# Mutations in an antibody Fv against XisI

The target was the XisI protein from Saprospirales.

Target sequence: MDTLKKYQDAVVDLMEHYAATPFSNSPTVEKQVIADRERNRFQVIGFGWENEDKLVHSTFLHFEIKNGKVWVQQNWTEIPVATELMNRGVAKTDIVLGFVPEYARQDTEYAVA

Starting heavy (HC) and light (LC) chains, each numbered sequentially: VH: QVQLQESGPGLVKPSETLSLTCTVSGFSGGEYTDHWVRQAPGKGLEWLGVIFPSGFTDYNTPFTSRLTISVDTSKNQFSLKLSSVTAADTAVYYCARANSLGSHHWGQGTLVTVSS VL: EIVLTQSPDFQSVTPKEKVTITCRASQSVSYYLHWYQQKPDQSPKLLIKHASTLESGIPSRFSGSGSGTDFTLTINSLEAEDAATYYCQQTLEYPYTFGQGTKLEIK

The predicted pose of the binder on its target:
């Protein structure tokens, strides 16, 4: 299995794992997995009317694959996404915490870029 | 370096609305969620709810009709309003911020007493 | 909602001994289980996240284990400053819930 497909599968599997549990107090807000394998852009969004006056449209997870590395662009969950990606076969050196400002990434255990 | 500080009245009359604000400092960027937790005197911890930067909220079931959590990202603040309070709502109220790395930072807590 | 039950409610312990506190969930929480320490008149302090990951700055005498429904917090070689109340918390799903607490005091 080539590395790109393995990393795409790891990201999608993690997102589907998260989306499988609905929001408990806002069941009308759906967790939607959006996976563009051609452009390597992956998101879980919450979308739906919480009540008649409040539309929820928020990104909870955002991953990208760039130059053979998985970029974690957003994590609004309690999931330890880097650990979960490693458990799915992503090398630690191929994970970038994109939500960390570039100047601070060298202080993480993960890749800078 | 993230610091949270609760503020608001320490005494609230029964049937009125308890209102608290949490001010966050020392944080520059990244992803987070903001939480309220309370602890009645001599009792355990009770999670009240969460607010996301987008304004999305989720509340503990007993509070869904009385609790409002809101955020003002321009002031780096989030707040709690609990309506129709009784003596059972007397507690130390904590605000907390959870970051995307799983770390939780707590304020020092503020006691709110519900009494006539 | 997911109920967390801690054991014991109270434990009196001797310094340098090993202490074990358990947390049992009413349904699986996978590894989304965290441990907090709370000293009198202080806010809770995160010790262990995701069942077994030590929070930065926490002494290595603290460790956590378990998954699913059964979790353990271990203090190897107890120190006097560890006298506190300990809480487990699940974050698999809202509402987040805490165990009832375990009070630990020094003999």
């Amino acid at each position: 299995m080539d590395t790109l497909k393995k990393y795409q599968d790891a990201v999608v599997d993690l997102m589907e794992h998260y989306a499988a549990t609905p929001f408990s107090n806002s069941p009308t807000v759906e967790k939607q997995v959006i996976a563009d394998r051609e452009r390597n852009r992956f998101q879980v969004i919450g979308f739906g009317w919480e009540n008649e006056d409040k539309l929820v449209h928020s990104t909870f997870l955002h991953f990208e694959i760039k130059n053979g590395k998985v970029w974690v662009q957003q994590n609004w969950t309690e999931i330890p996404v880097a650990t979960e990606l490693m458990n799915r076969g992503v090398a630690k050196t191929d994970i970038v915490l994109g939500f960390v400002p570039e100047y601070a990434r060298q202080d993480t255990e993960y890749a800078v870029a | 370096q993230v610091q949270l500080q609760e503020s608001g009245p320490g005494l609230v009359k029964p049937s009125e609305t308890l209102s608290l604000t949490c001010t966050v400092s020392g944080f520059s960027g990244g992803e987070y969620t903001d939480h309220w937790v309370r602890q009645a005197p001599g009792k355990g911890l009770e999670w009240l709810g969460v607010i996301f930067p987008s304004g999305f909220t989720d509340y503990n079931t007993p509070f869904t009709s009385r609790l409002t959590i809101s955020v003002d990202t321009s002031k780096n603040q989030f707040s709690l309003k609990l309506s129709s309070v009784t003596a059972a709502d007397t507690a130390v109220y904590y605000c907390a911020r959870a970051n995307s790395l799983g770390s939780h930072h707590w304020g020092q807590g503020t006691l709110v007493t519900v009494s006539s | 909602e997911i109920v967390l039950t801690q054991s014991p409610d109270f434990q009196s312990v001797t310094p340098k001994e090993k202490v074990t506190i358990t947390c049992r969930a009413s349904q699986s929480v996978s590894y989304y289980l965290h441990w907090y320490q709370q000293k009198p008149d202080q806010s809770p302090k995160l010790l262990i996240k995701h069942a077994s990951t030590l929070e930065s700055g926490i002494p290595s005498r603290f460790s956590g284990s378990g998954s699913g429904t059964d979790f353990t917090l271990t203090i190897n070689s107890l120190e006097a400053e560890d006298a506190a109340t300990y809480y487990c918390q699940q974050t698999l799903e809202y509402p987040y819930t805490f165990g009832q607490g375990t009070k630990l005091e020094i003999k």

All structures and effects described here were computed, and none was measured experimentally.

## CDR-H2 and the surrounding loops

In step 1, HC P53N with LC Y32F/Y94T was predicted to destabilize the complex severely. Originally, HC P53 lay against target W76, LC Y32 touched target I79, and the LC Y94 backbone hydrogen-bonded to target S24. The variant could not be placed reliably, so its contacts were unknown.

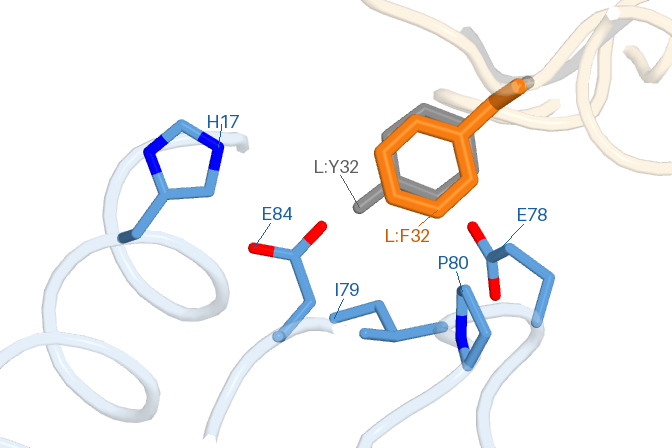
LC Y32F near target I79, P80 and E84, with the old side chain gray, the new one orange and target residues blue. Dashes in these pictures mark polar contacts in a single prediction; the text follows the consensus of the predictions, so the two can differ.

HC F56I, in step 2, left the modelled interface about as good as before and was not retained. The phenylalanine in CDR-H2 had covered a largely hydrophobic patch of target F23, S26, V29, V56 and F60. The smaller isoleucine still reached F23, V56 and F60, suggesting that an aromatic ring was dispensable.

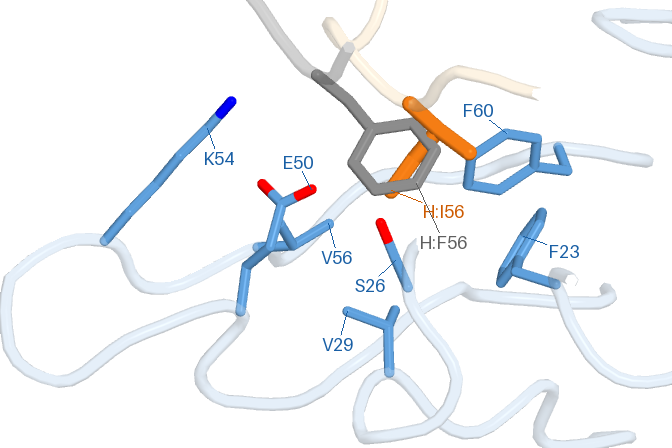
HC F56I beside target F23, V29, V56 and F60.

Step 3 combined HC Y59L/A98L with LC H50K and was expected to give a much weaker binder. The HC Y59 backbone had bonded to target N25, HC A98 had grazed target E78, and LC H50 had met target P80 and bonded to the E78 backbone. No dependable structure emerged to separate their effects.

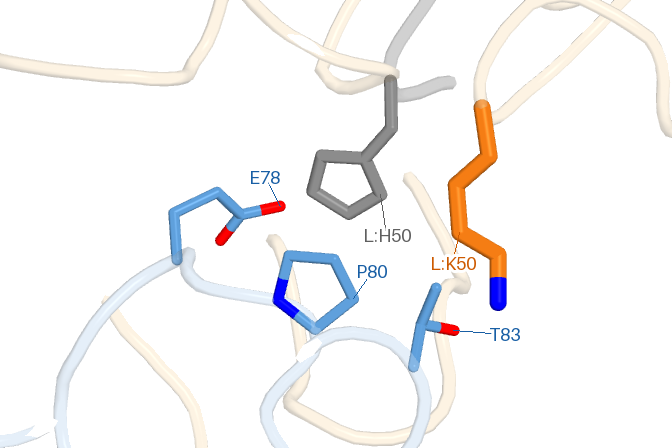
LC H50K with target E78, P80 and T83.

By the model, HC E31S/S54Y with LC Y31M made binding far less likely in step 4. The original side chains had hydrogen-bonded to target W76, S58 and E84, respectively. Losing these bonds may have contributed, although the new arrangement was uncertain.

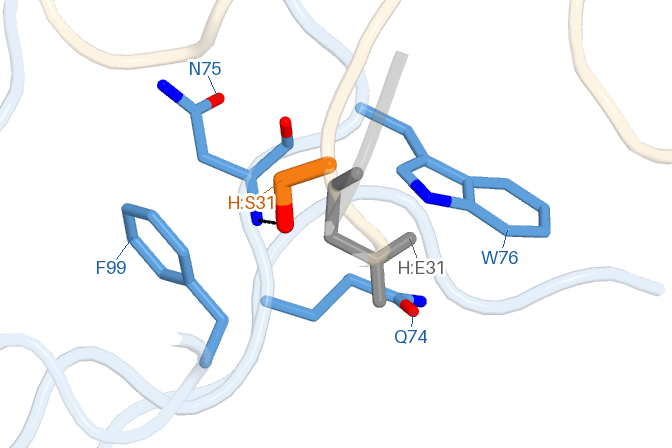
HC E31S near target Q74, W76 and F99.

The modelled interface deteriorated in step 5 with HC P53I alone. Proline had rested on target W76, and although isoleucine is also nonpolar, the variant had no well-defined binding mode to explain the loss. The starting sequence remained the working design.

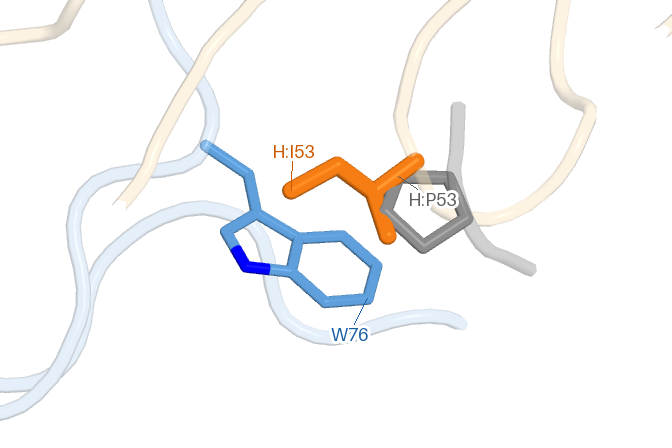
HC P53I next to target W76.

In step 6, HC E31Q/S54G/F56I was predicted to stabilize the complex and became the working design. HC Q31 in CDR-H1 kept the glutamate's contacts with target Q74 and F99, but hydrogen-bonded to the target N75 backbone instead of W76. Unlike a carboxylate, its amide can donate to a backbone carbonyl. HC G54 gave up the bond to target S58, while HC I56 occupied the hydrophobic patch. Since HC F56I alone had been neutral, the gain probably involved one or both of the other mutations.

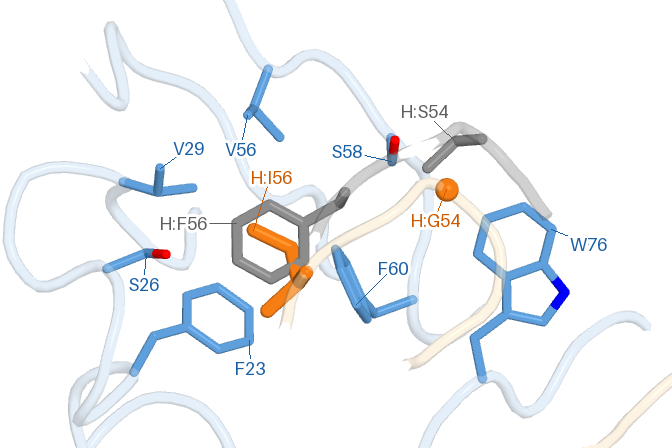
HC F56I and S54G with target F23, V56, S58, F60 and W76.

HC Q31Y with LC H50D/Y96D, in step 7, was expected to be a far weaker binder and was discarded. It removed the amide bonded to target N75, the histidine on target P80 and a tyrosine bonded to target E78. The new contacts were unresolved, but aspartates near E78 could plausibly have repelled it.

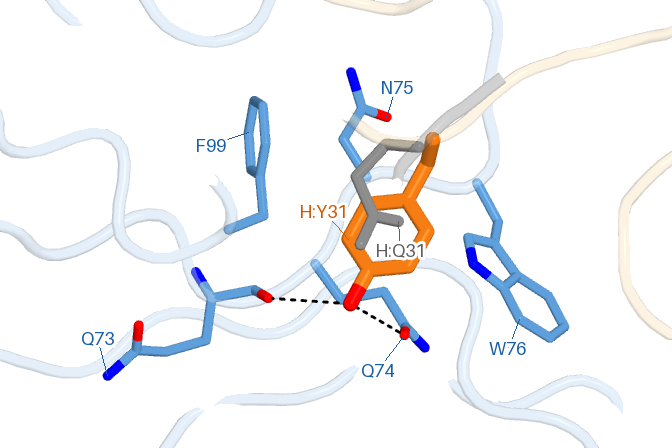
HC Q31Y among target Q74, N75, W76 and F99.

Step 8, HC P53I/I56M, improved the modelled interface and was carried forward. HC I53 took over the proline's contact with target W76, and HC M56 touched target F23, V29 and F60 but not V56. Nearby, CDR-H2 gained hydrogen bonds to target K54 and S24. HC P53I had been unfavorable in step 5, so its effect apparently depended on the accompanying residues, perhaps the flexible HC G54 beside it.

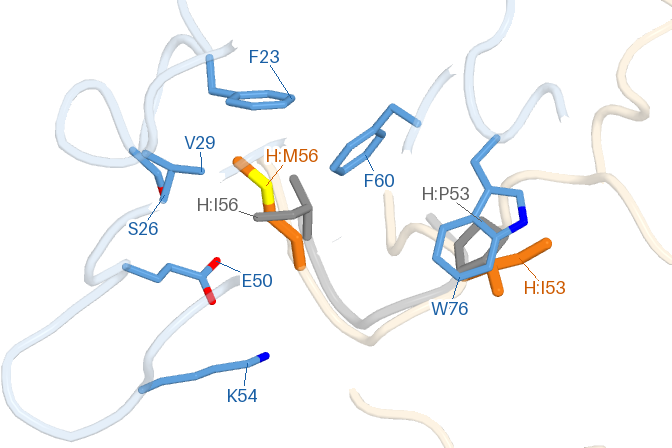
HC I56M and P53I facing target F23, V29, F60 and W76.

With HC G29I/M56I/S100A in step 9, the model rated binding more likely, and all three mutations were kept. HC A100 in CDR-H3 retained the serine's contact with target N75 and added F99, a suitable partner for a methyl group. HC I29, like the glycine, only brushed target F99, and the restored HC I56 lay against target F23 and F60. No single mutation could be credited.

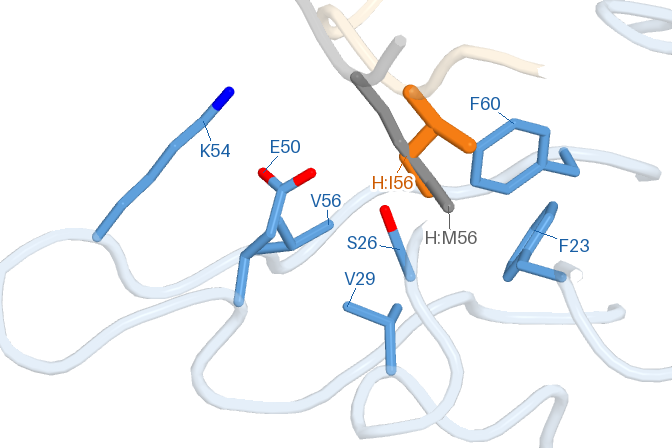
HC M56I near target F23, V29, V56 and F60.

Step 10 introduced HC Q31L/T33N/I56D, which was predicted to destabilize the complex greatly and was dropped. HC Q31 and T33 had hydrogen-bonded to target N75 and E78, respectively. No trustworthy placement was found, but leucine cannot replace the amide's bond, and aspartate would probably be poorly tolerated against target F23 and F60.

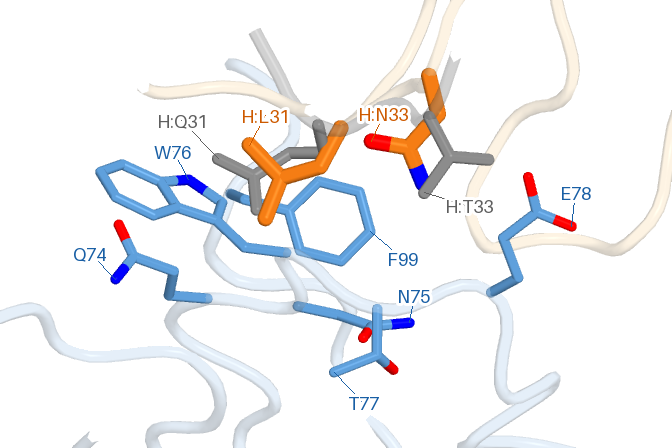
HC Q31L/T33N with target N75, W76, E78 and F99.

## The light-chain loops and the contacts around target W76

LC V29I, in step 11, was expected to give a stronger binder and joined the working design. Neither residue at this CDR-L1 position made persistent contact with the target, so contacts did not explain the gain. The extra carbon may have helped to seat the loop carrying LC Y31 and Y32.

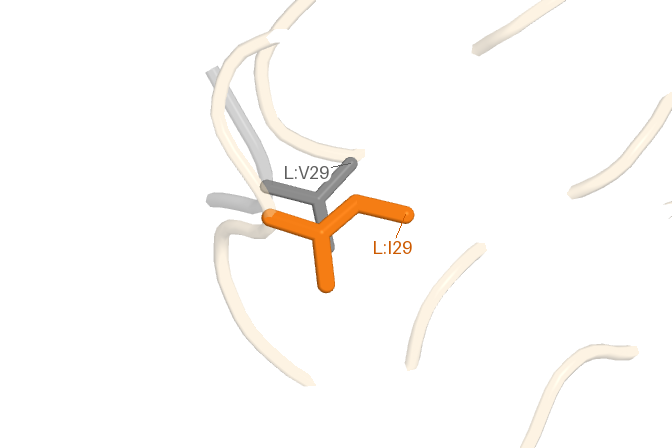
LC V29I, with no target residue close enough to be drawn.

In step 12, LC Y31R/Y94T made the modelled interface deteriorate sharply. LC Y31 had spanned target P80, T83 and E84 and bonded to E84, while LC Y94 had by now settled against target E78 with a hydrogen bond. The variant's geometry was uncertain, but neither replacement offers tyrosine's pairing of a flat ring and a hydroxyl.

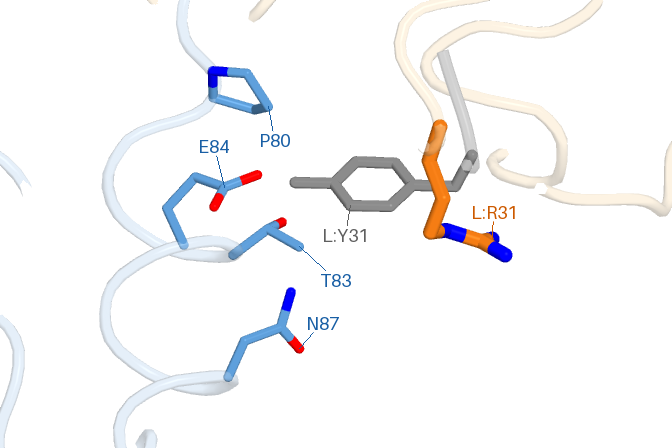
LC Y31R beside target P80, T83, E84 and N87.

HC G30V/I53W with LC H50D was much less likely to bind, by the model, in step 13. HC V30 touched target F99 but lacked the glycine's backbone bond to target W76. HC W53 still met W76, whereas LC D50 scarcely reached target P80. HC F52 and A100 also lost contact with target F60 and N75, suggesting a wider shift.

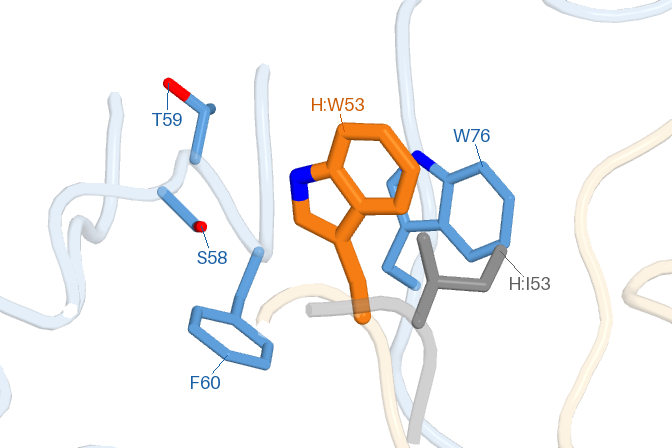
HC I53W near target S58, F60 and W76.

Step 14 tested LC H50V alone, which was predicted to destabilize the complex strongly. The histidine in CDR-L2 had rested against target P80, and the variant could not be positioned with confidence. A short, branched side chain may be a poor substitute for a ring lying against proline.

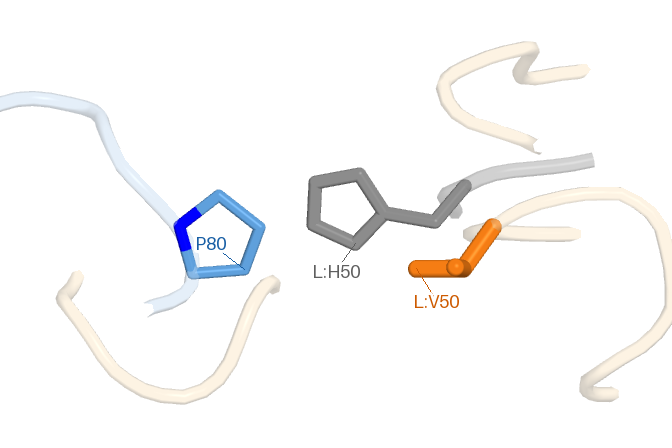
LC H50V next to target P80.

A much weaker binder was expected from HC I53F/G54Q with LC Y31I in step 15. HC F53 stayed on target W76, and HC Q54 gained a bond to target S58 and contact with F60. LC I31, however, kept only target T83, losing P80 and E84, and the bond from HC G30 to target W76 disappeared. These losses may have outweighed the additions.

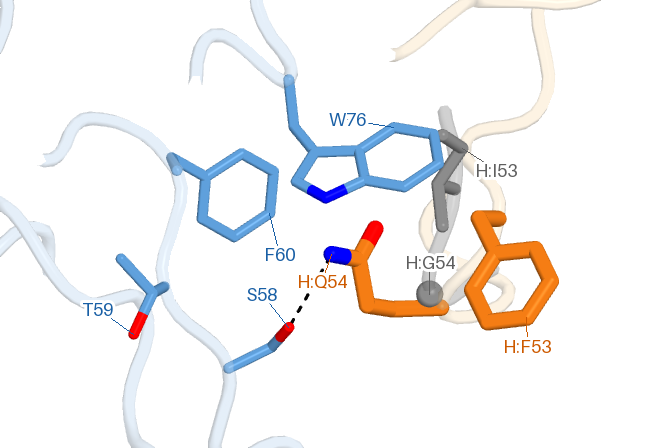
HC G54Q and I53F with target S58, F60 and W76.

## CDR-L1 and CDR-H1

In step 16, HC I29V with LC Y31F/Y32L left the design far less likely to bind, by the model. HC I29 had been marginal at target F99, whereas both LC tyrosines had touched target P80 and hydrogen-bonded to E84. Removing their hydroxyls was a plausible cause, though no reliable complex was obtained.

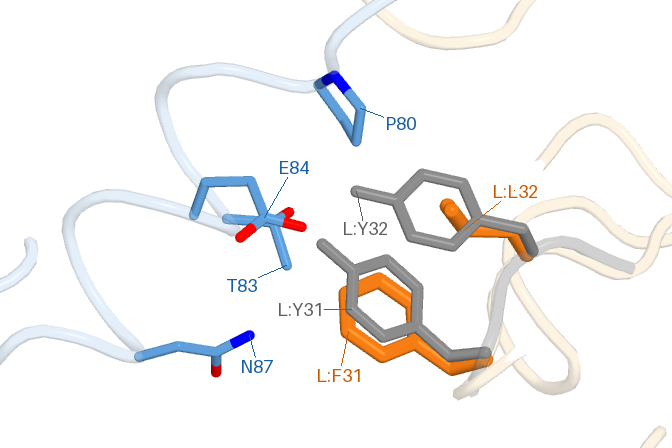
LC Y31F/Y32L, laid onto the earlier design's pose, near target P80, T83 and E84.

After HC Y32F/T33N in step 17, the modelled interface deteriorated markedly. HC N33 kept the threonine's contact with target E78 and added bonds to it and to the T77 backbone. However, HC F32 lost the tyrosine's faint contacts, and HC G30 and Q31 lost their bonds to target W76 and N75. The new bonds may have come at the cost of displacing CDR-H1.

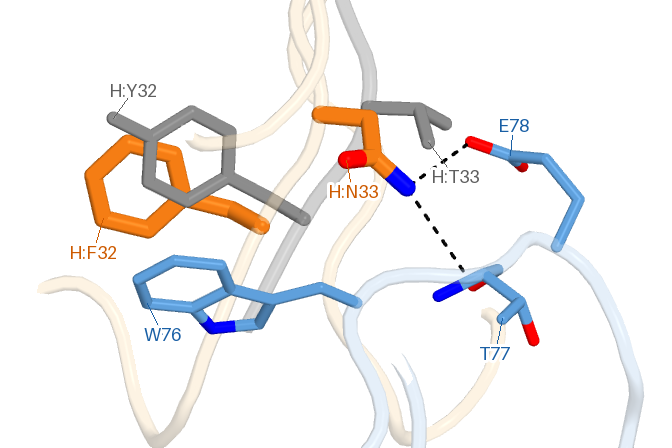
HC T33N and Y32F beside target W76, T77 and E78.

## The interface as a whole

The best design was the working design from step 11, carrying HC G29I/E31Q/P53I/S54G/F56I/S100A and LC V29I. Its interface was modelled with confidence, and it was expected to be a far stronger binder than the start.

Final sequence: VH: QVQLQESGPGLVKPSETLSLTCTVSGFSIGQYTDHWVRQAPGKGLEWLGVIFIGGITDYNTPFTSRLTISVDTSKNQFSLKLSSVTAADTAVYYCARANALGSHHWGQGTLVTVSS VL: EIVLTQSPDFQSVTPKEKVTITCRASQSISYYLHWYQQKPDQSPKLLIKHASTLESGIPSRFSGSGSGTDFTLTINSLEAEDAATYYCQQTLEYPYTFGQGTKLEIK

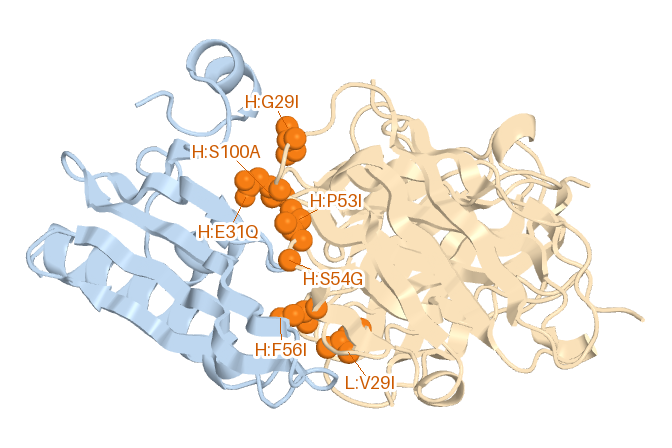
The final complex, with the target pale blue, the binder pale orange and side chains that differ from the start as orange spheres.

On the heavy chain, the predictions favored nonpolar side chains at HC 56 for the target patch around F23 and F60, at HC 53 for target W76, and at HC 100 and 101 for target F99. The best designs paired these with glutamine at HC 31 for the target N75 backbone and glycines at HC 30 and 54. On the light chain, they favored histidine at LC 50 against target P80, and tyrosines at LC 31, 32, 94 and 96 to bond with target E84 and E78.

The predictions argued against replacing these light-chain rings, placing acids near target E78 or the hydrophobic patch, putting aromatics at HC 53, or disturbing HC Y32 and T33. Except for LC H50V, these warnings rested on combined mutations, so the cost of each one alone remained uncertain.